A phenylalanine projects from a helix of the target, an FeS cluster biogenesis domain-containing protein from Bacillales, and offers its aromatic ring to an antibody Fv. Nothing here is measured in an assay: the structures and all effects on binding are a model's predictions.

Target sequence: MKITDEAKQLLSNFLNEKGAGGIRLSSVAGCCGPQYNVSVDDPTESDTVQTINGIKVAIDSQIEGTEDITLDIEENQNGANLILTGGSNCC

Starting Fv: VH: QVQLVQSGAEVKKPGASVKVSCKAFGYTSTDKRMHWVRQAPGQGLEWVGWINTDSGETNYAQKFQGRVTMTRDTSISTAYMELSRLRSDDTAVYYCARELRKGTEIGIWGQGTMVTVSS VL: DIQMTQSPSSVSASVGDRVTIACRASESVRYSLNWYQQRPGKAPQLLIYAAIFLFSGVPSRFSGSGSGTDFTLTINSLQPEDFATYYCQQDYNDPYTFGGGTKLEIK

Backbone model:
Amino acid sequence: MKITDEAKQLLSNFLNEKGAGGIRLSSVAGCCGPQYNVSVDDPTESDTVQTINGIKVAIDSQIEGTEDITLDIEENQNGANLILTGGSNCC
Amino acid sequence: QVQLVQSGAEVKKPGASVKVSCKAFGYTSTDKRMHWVRQAPGQGLEWVGWINTDSGETNYAQKFQGRVTMTRDTSISTAYMELSRLRSDDTAVYYCARELRKGTEIGIWGQGTMVTVSS
Amino acid sequence: DIQMTQSPSSVSASVGDRVTIACRASESVRYSLNWYQQRPGKAPQLLIYAAIFLFSGVPSRFSGSGSGTDFTLTINSLQPEDFATYYCQQDYNDPYTFGGGTKLEIK
Repeated sequence: MKITDEAKQLLSNFLNEKGAGGIRLSSVAGCCGPQYNVSVDDPTESDTVQTINGIKVAIDSQIEGTEDITLDIEENQNGANLILTGGSNCC
Repeated sequence: QVQLVQSGAEVKKPGASVKVSCKAFGYTSTDKRMHWVRQAPGQGLEWVGWINTDSGETNYAQKFQGRVTMTRDTSISTAYMELSRLRSDDTAVYYCARELRKGTEIGIWGQGTMVTVSS
Repeated sequence: DIQMTQSPSSVSASVGDRVTIACRASESVRYSLNWYQQRPGKAPQLLIYAAIFLFSGVPSRFSGSGSGTDFTLTINSLQPEDFATYYCQQDYNDPYTFGGGTKLEIK
């Protein structure tokens, strides 16, 4: 998993304001396989905690395919939002 | 996973009271608040207040102070909202909704209870 | 109380369109802003929490941006099931307050 510098900036601002320690990467069932999700939940016992581009990330050790995922931002006229790229997007 | 199931629809006359129940299934967390939100027909969402289901502490929107009472029975995982001195503009769907995290994010909603106040 | 103002109040769009919905708070709510979808006859459902985080199970075509007083919900590549009413809501201070809603209609 990669985190771009732009996403790092947004996440650092958010985590500092909320007093949160990091983010969590998980998956849920989707119509074409697992859909990845980024949340601010605390790590679980099964998670592997890593620091990626200065952000603590808890990754569920049961999920696969995370090496191709990039957490990035998408800018538009209305601001910047978080996006995940490199995963399945069927639904 | 938490599911919230509310009591059935009520028809009341002006001046009466209504008590709506909200039973939680599939969890036992006591440190998250139960919120109540209403929606008049064709209108937006209006926050009524919350109850801390552990301590029983409540906080009500000013509009409802003196008319609303929120309670809970922890032995059956049920929260209640009672609204008194009903008037026709209290006609609405009343939702209970549970926090995802302590003190934030309303994320789990009951199915709603229609309360109709008519003469 | 913190007033939440949504715009537009309604929008007509076609399947495949990109739609943006704005929400403005009367004072800073930092990141304490949630977005809900409500289909007719149904309870609201959480889409976005803490302004920018997608709730689990929500399609990735939904995204949230902003902080402080100005917030945006974006729907990329609108689908038939996305025609609903959308509400923002702040949970920074009691009383929690909702925007007036934005009805998204099929064109």

Numbering runs sequentially along each chain, with no antibody scheme. Binder residues are marked heavy or light, and unmarked ones belong to the target. The phenylalanine is F14, surrounded by light Y31 in CDR-L1 and light A50, I52 and F53 in CDR-L2. Each mutant is built on, and compared with, the best design so far, called the parent.

Q: What happens with light A50Y + F53L?

A: Predicted affinity is far lower. In the parent, light A50 rests against F14, while light F53 lies among L11, F14, V38, S39, V40 and L82. The mutant cannot be placed reliably on the target. Tyrosine may crowd F14, or leucine may fill the ring's space poorly, but the two effects cannot be separated.

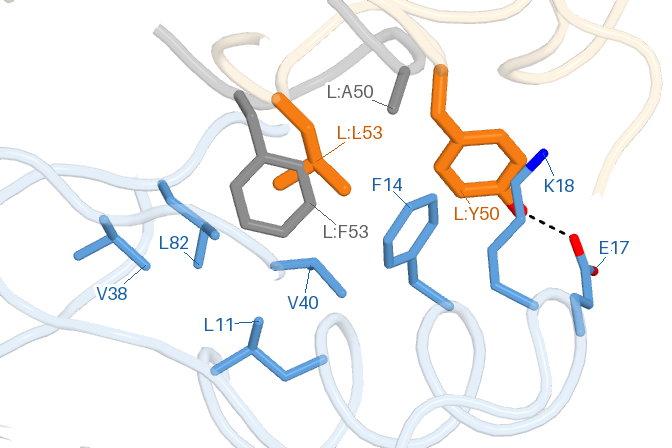
Light A50Y + F53L near F14, V38 and L82, with old side chains in gray, new ones in orange and target residues in blue. Here and below, any dashes link polar atoms that lie close in one sampled model; a bond that most other predictions lack is treated as absent in the text.

Q: How does heavy R101Y, in CDR-H3, fare?

A: It is expected to reduce affinity. The arginine forms a salt bridge with D41, in a target loop, and with tyrosine the model finds no convincing binding mode. A neutral ring cannot supply that charge pairing, which probably explains the loss.

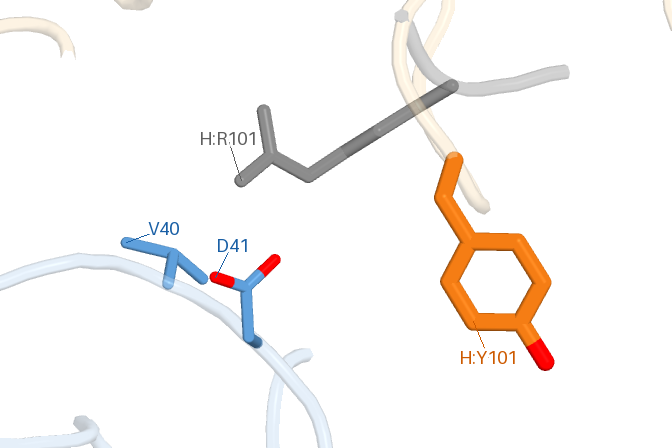
Heavy R101Y beside V40 and D41.

Q: What about heavy R101F + light I52V?

A: The modelled interface deteriorates sharply. Phenylalanine has no charge to offer D41, and valine shortens a side chain that lies against L10, F14 and L82. Either could contribute, and the mutant's placement is too uncertain to read new contacts from.

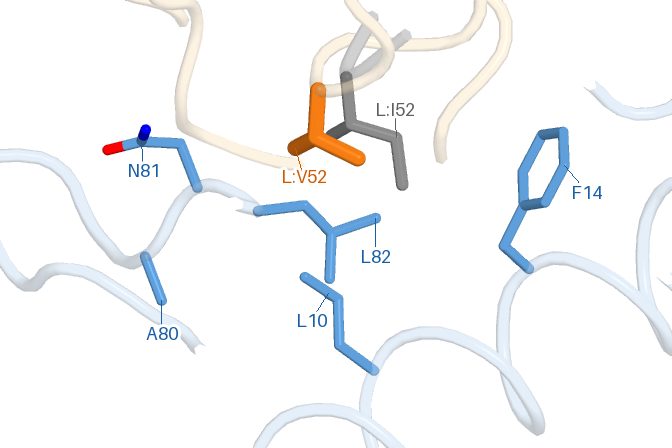
Light I52V near L10, F14 and L82.

Q: Suppose we take heavy R101N + light A50I?

A: This pair is predicted to be very damaging, and no dependable complex emerges. Asparagine is polar, but short and uncharged, so it cannot reproduce the salt bridge to D41. Isoleucine adds branched bulk where a methyl group meets F14, and may crowd it.

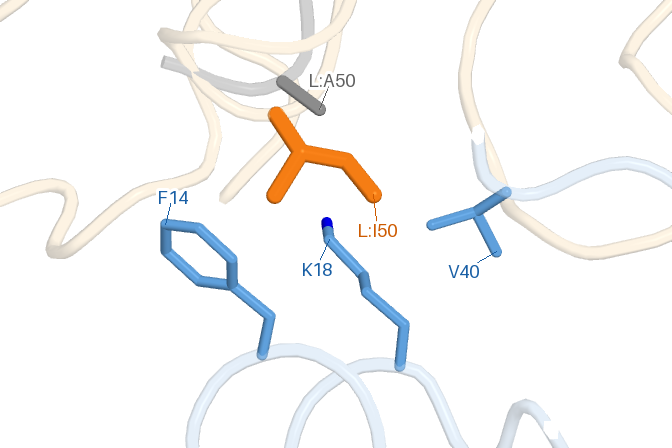
Light A50I with F14, K18 and V40.

Q: What does heavy R101Y + light F53M do?

A: It is expected to reduce affinity greatly, and the docking is unresolved. Because heavy R101Y alone costs less, the methionine appears to add harm of its own. A flexible chain may be a poor substitute for a flat ring between F14 and V38.

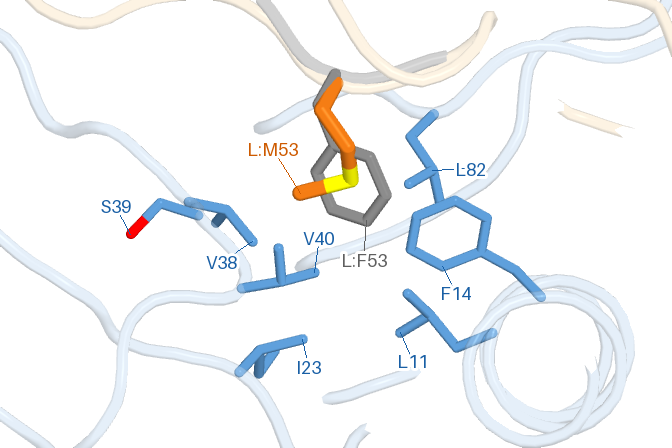
Light F53M among L11, F14, V38, V40 and L82.

Q: And light R30G, in CDR-L1?

A: Predicted affinity is higher, and this mutant becomes the parent. Arginine and glycine alike only graze E17, and light S65 loses its contact with A80, so the contacts do not explain the gain.

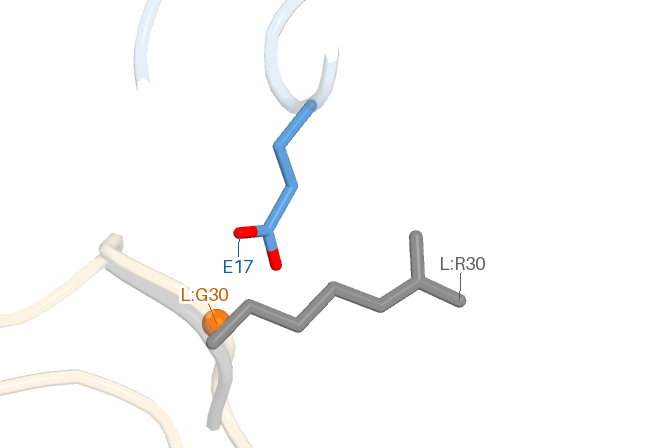
Light R30G beside E17.

Q: Next door, what comes of light Y31E?

A: The change is predicted to be severely damaging. The tyrosine leans on F14 and E17, whereas the mutant has no trustworthy position on the target. Glutamate removes aromatic surface and would bring a negative charge near E17, both plausible penalties.

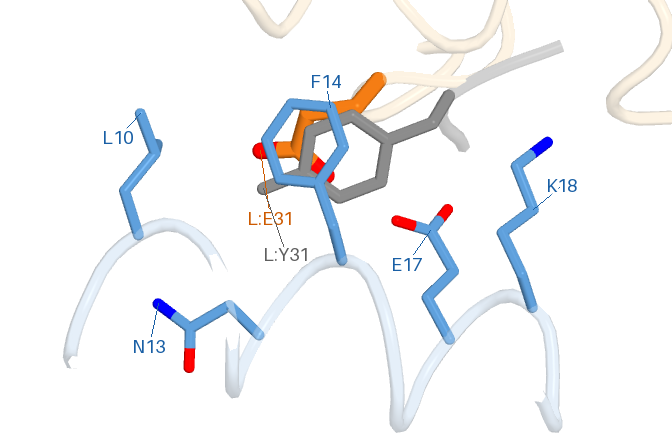
Light Y31E by the helix bearing F14, E17 and K18.

Q: What if the changes are light Y31E + F53Y?

A: Predicted affinity is much lower. The Fv sits differently, and neither new residue keeps a stable contact, whereas in the parent both rings meet F14 and light F53 also reaches I23 and its other nonpolar neighbours. Light Y31E is very costly alone, so the effect of the added hydroxyl remains unknown.

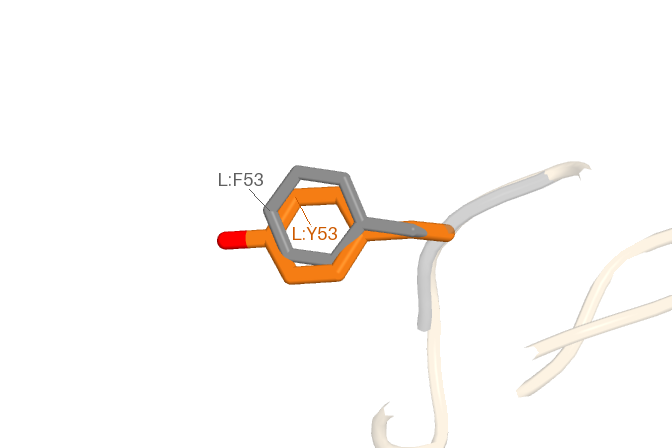
Light F53Y, with the parent overlaid on the mutant's pose and no target residues drawn.

Q: Where does heavy R101I + light F53M lead?

A: The modelled interface deteriorates badly, leaving no well-defined complex. Both replacements are hydrophobic, but they give up the charge facing D41 and the ring beside F14. Hydrophobicity alone seems insufficient for this pair of positions.

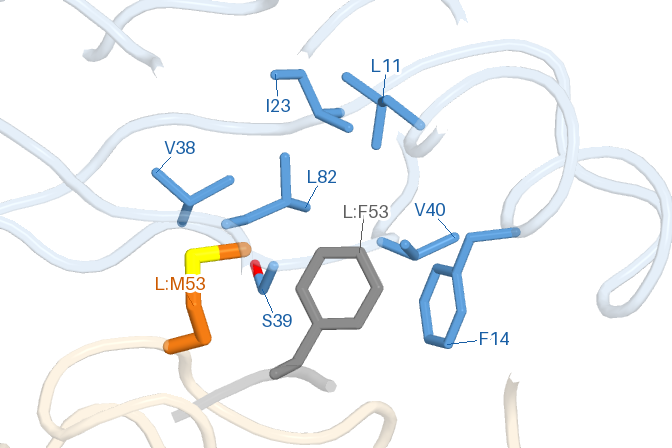
Light F53M with F14, I23, V38 and L82.

Q: How about light G30A + S56N?

A: Together they are expected to reduce affinity. Alanine now sits against E17, and asparagine against N37, where the serine only brushes V28 and N37. Closer contact is evidently no guarantee of a gain, and these contacts leave the loss unexplained.

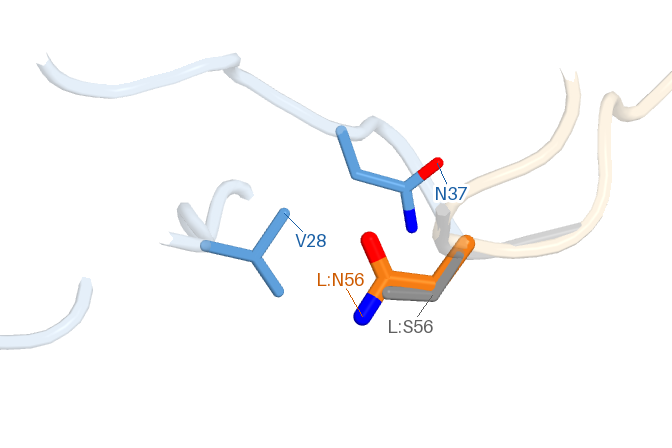
Light S56N near V28 and N37.

Q: What follows from light Y31N + L54S?

A: Predicted affinity is far lower, and the binding mode becomes uncertain. Asparagine cannot cover F14 and E17 as the tyrosine does, which would fit the glutamate result. Light L54 only skims N37 and V38, but it might support its loop, so the serine could share the blame.

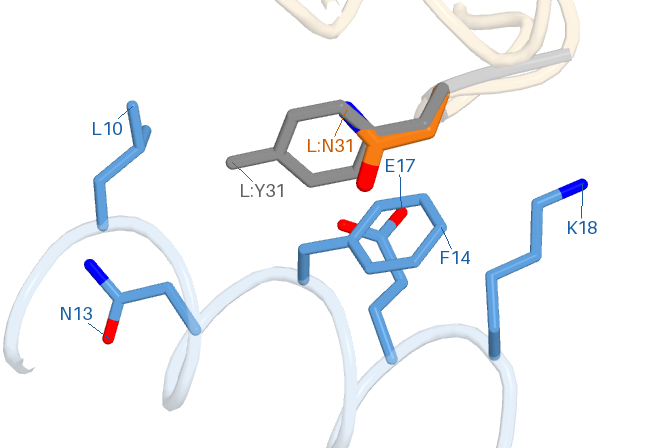
Light Y31N near F14, E17 and K18, with the mutant overlaid on the parent's pose.

Q: What is the effect of light Y49F + L54F?

A: The pair is predicted to be highly damaging. Light Y49, a framework residue, touches S39 and hydrogen bonds to the backbone of V40. Phenylalanine lacks the hydroxyl that presumably makes this bond, while light L54F adds bulk near N37 and V38. With no credible structure for the mutant, either explanation stays open.

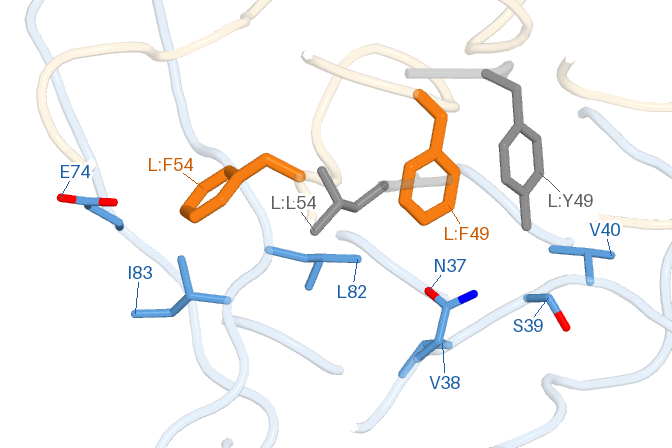
Light Y49F + L54F alongside N37, V38, S39 and V40.

Q: How does light I52L + S56Q compare?

A: The modelled interface improves, and both changes carry forward. Leucine keeps the contacts with L10 and F14 but gives up L82, glutamine settles against V28, and light S65 regains A80. The longer reach toward V28 may help, though neither change is tested alone.

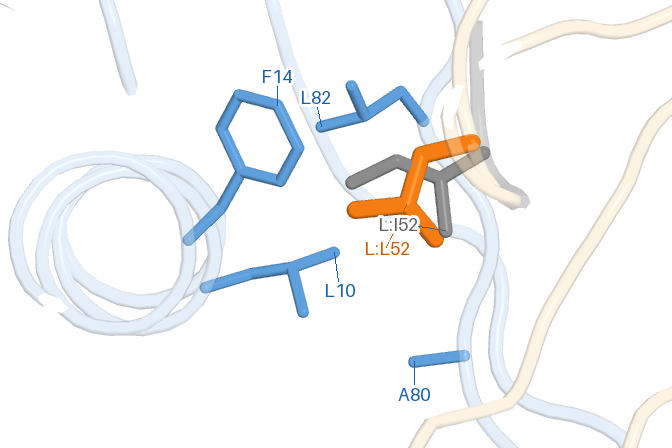
Light I52L with L10, F14, A80 and L82.

Q: What do we get from light F55H + Q56L?

A: This pair is expected to enhance affinity, and it gives the new parent. Histidine, like the phenylalanine before it, makes only glancing contact with N37. Leucine keeps V28 and adds N37. A nonpolar side chain plausibly suits the valine, but the histidine may contribute too.

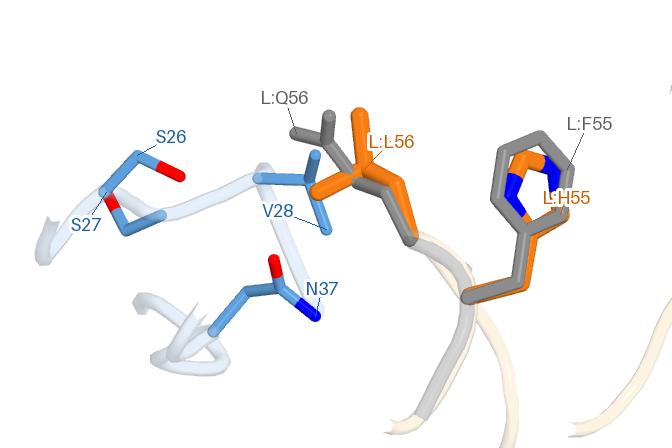
Light F55H + Q56L near S26, V28 and N37.

Q: What does light F53S do?

A: It is expected to reduce affinity drastically. The parent's ring nestles among F14, V38, S39, V40 and L82, and with serine the model cannot settle on a complex. This single change isolates the position, and suggests that a small polar group leaves a largely hydrophobic patch unfilled.

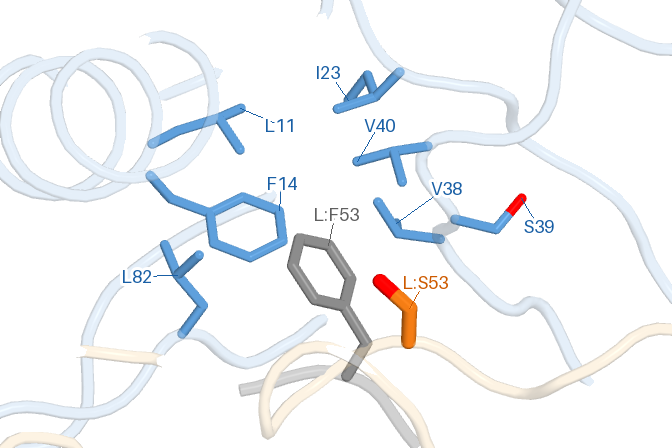
Light F53S among F14, V38, S39, V40 and L82.

The best design overall carries light R30G + I52L + F55H + S56L, and its predicted affinity is far higher than that of the starting Fv. Its confidently modelled interface includes hydrogen bonds from light S32 to K18, from the backbone of light L54 to N37, and from framework residues light S65 and T72 to N76 and N78, respectively.

Final Fv: VH: QVQLVQSGAEVKKPGASVKVSCKAFGYTSTDKRMHWVRQAPGQGLEWVGWINTDSGETNYAQKFQGRVTMTRDTSISTAYMELSRLRSDDTAVYYCARELRKGTEIGIWGQGTMVTVSS VL: DIQMTQSPSSVSASVGDRVTIACRASESVGYSLNWYQQRPGKAPQLLIYAALFLHLGVPSRFSGSGSGTDFTLTINSLQPEDFATYYCQQDYNDPYTFGGGTKLEIK

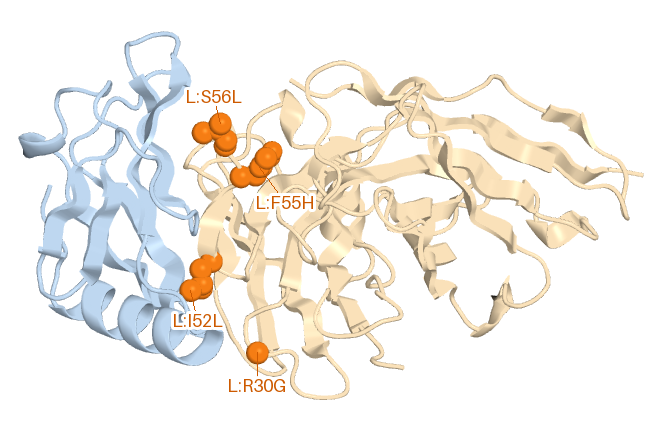
The whole final complex, with the target in pale blue, the binder in pale orange and the side chains that differ from the start as orange spheres.

So what does this target want from a binder? The predictions favor a snug hydrophobic collar around F14: phenylalanine at light 53, tyrosine at light 31, an aliphatic residue such as leucine at light 52, and probably something small at light 50. They also favor arginine at heavy 101, opposite D41, and glycine over arginine at light 30. On the weaker evidence of paired changes, they favor leucine at light 56 against V28 and N37, together with histidine at light 55, and keeping light Y49 and L54. They argue against removing the charge that faces D41, replacing either ring beside F14 with a smaller polar side chain, or putting an acid at light 31, next to E17.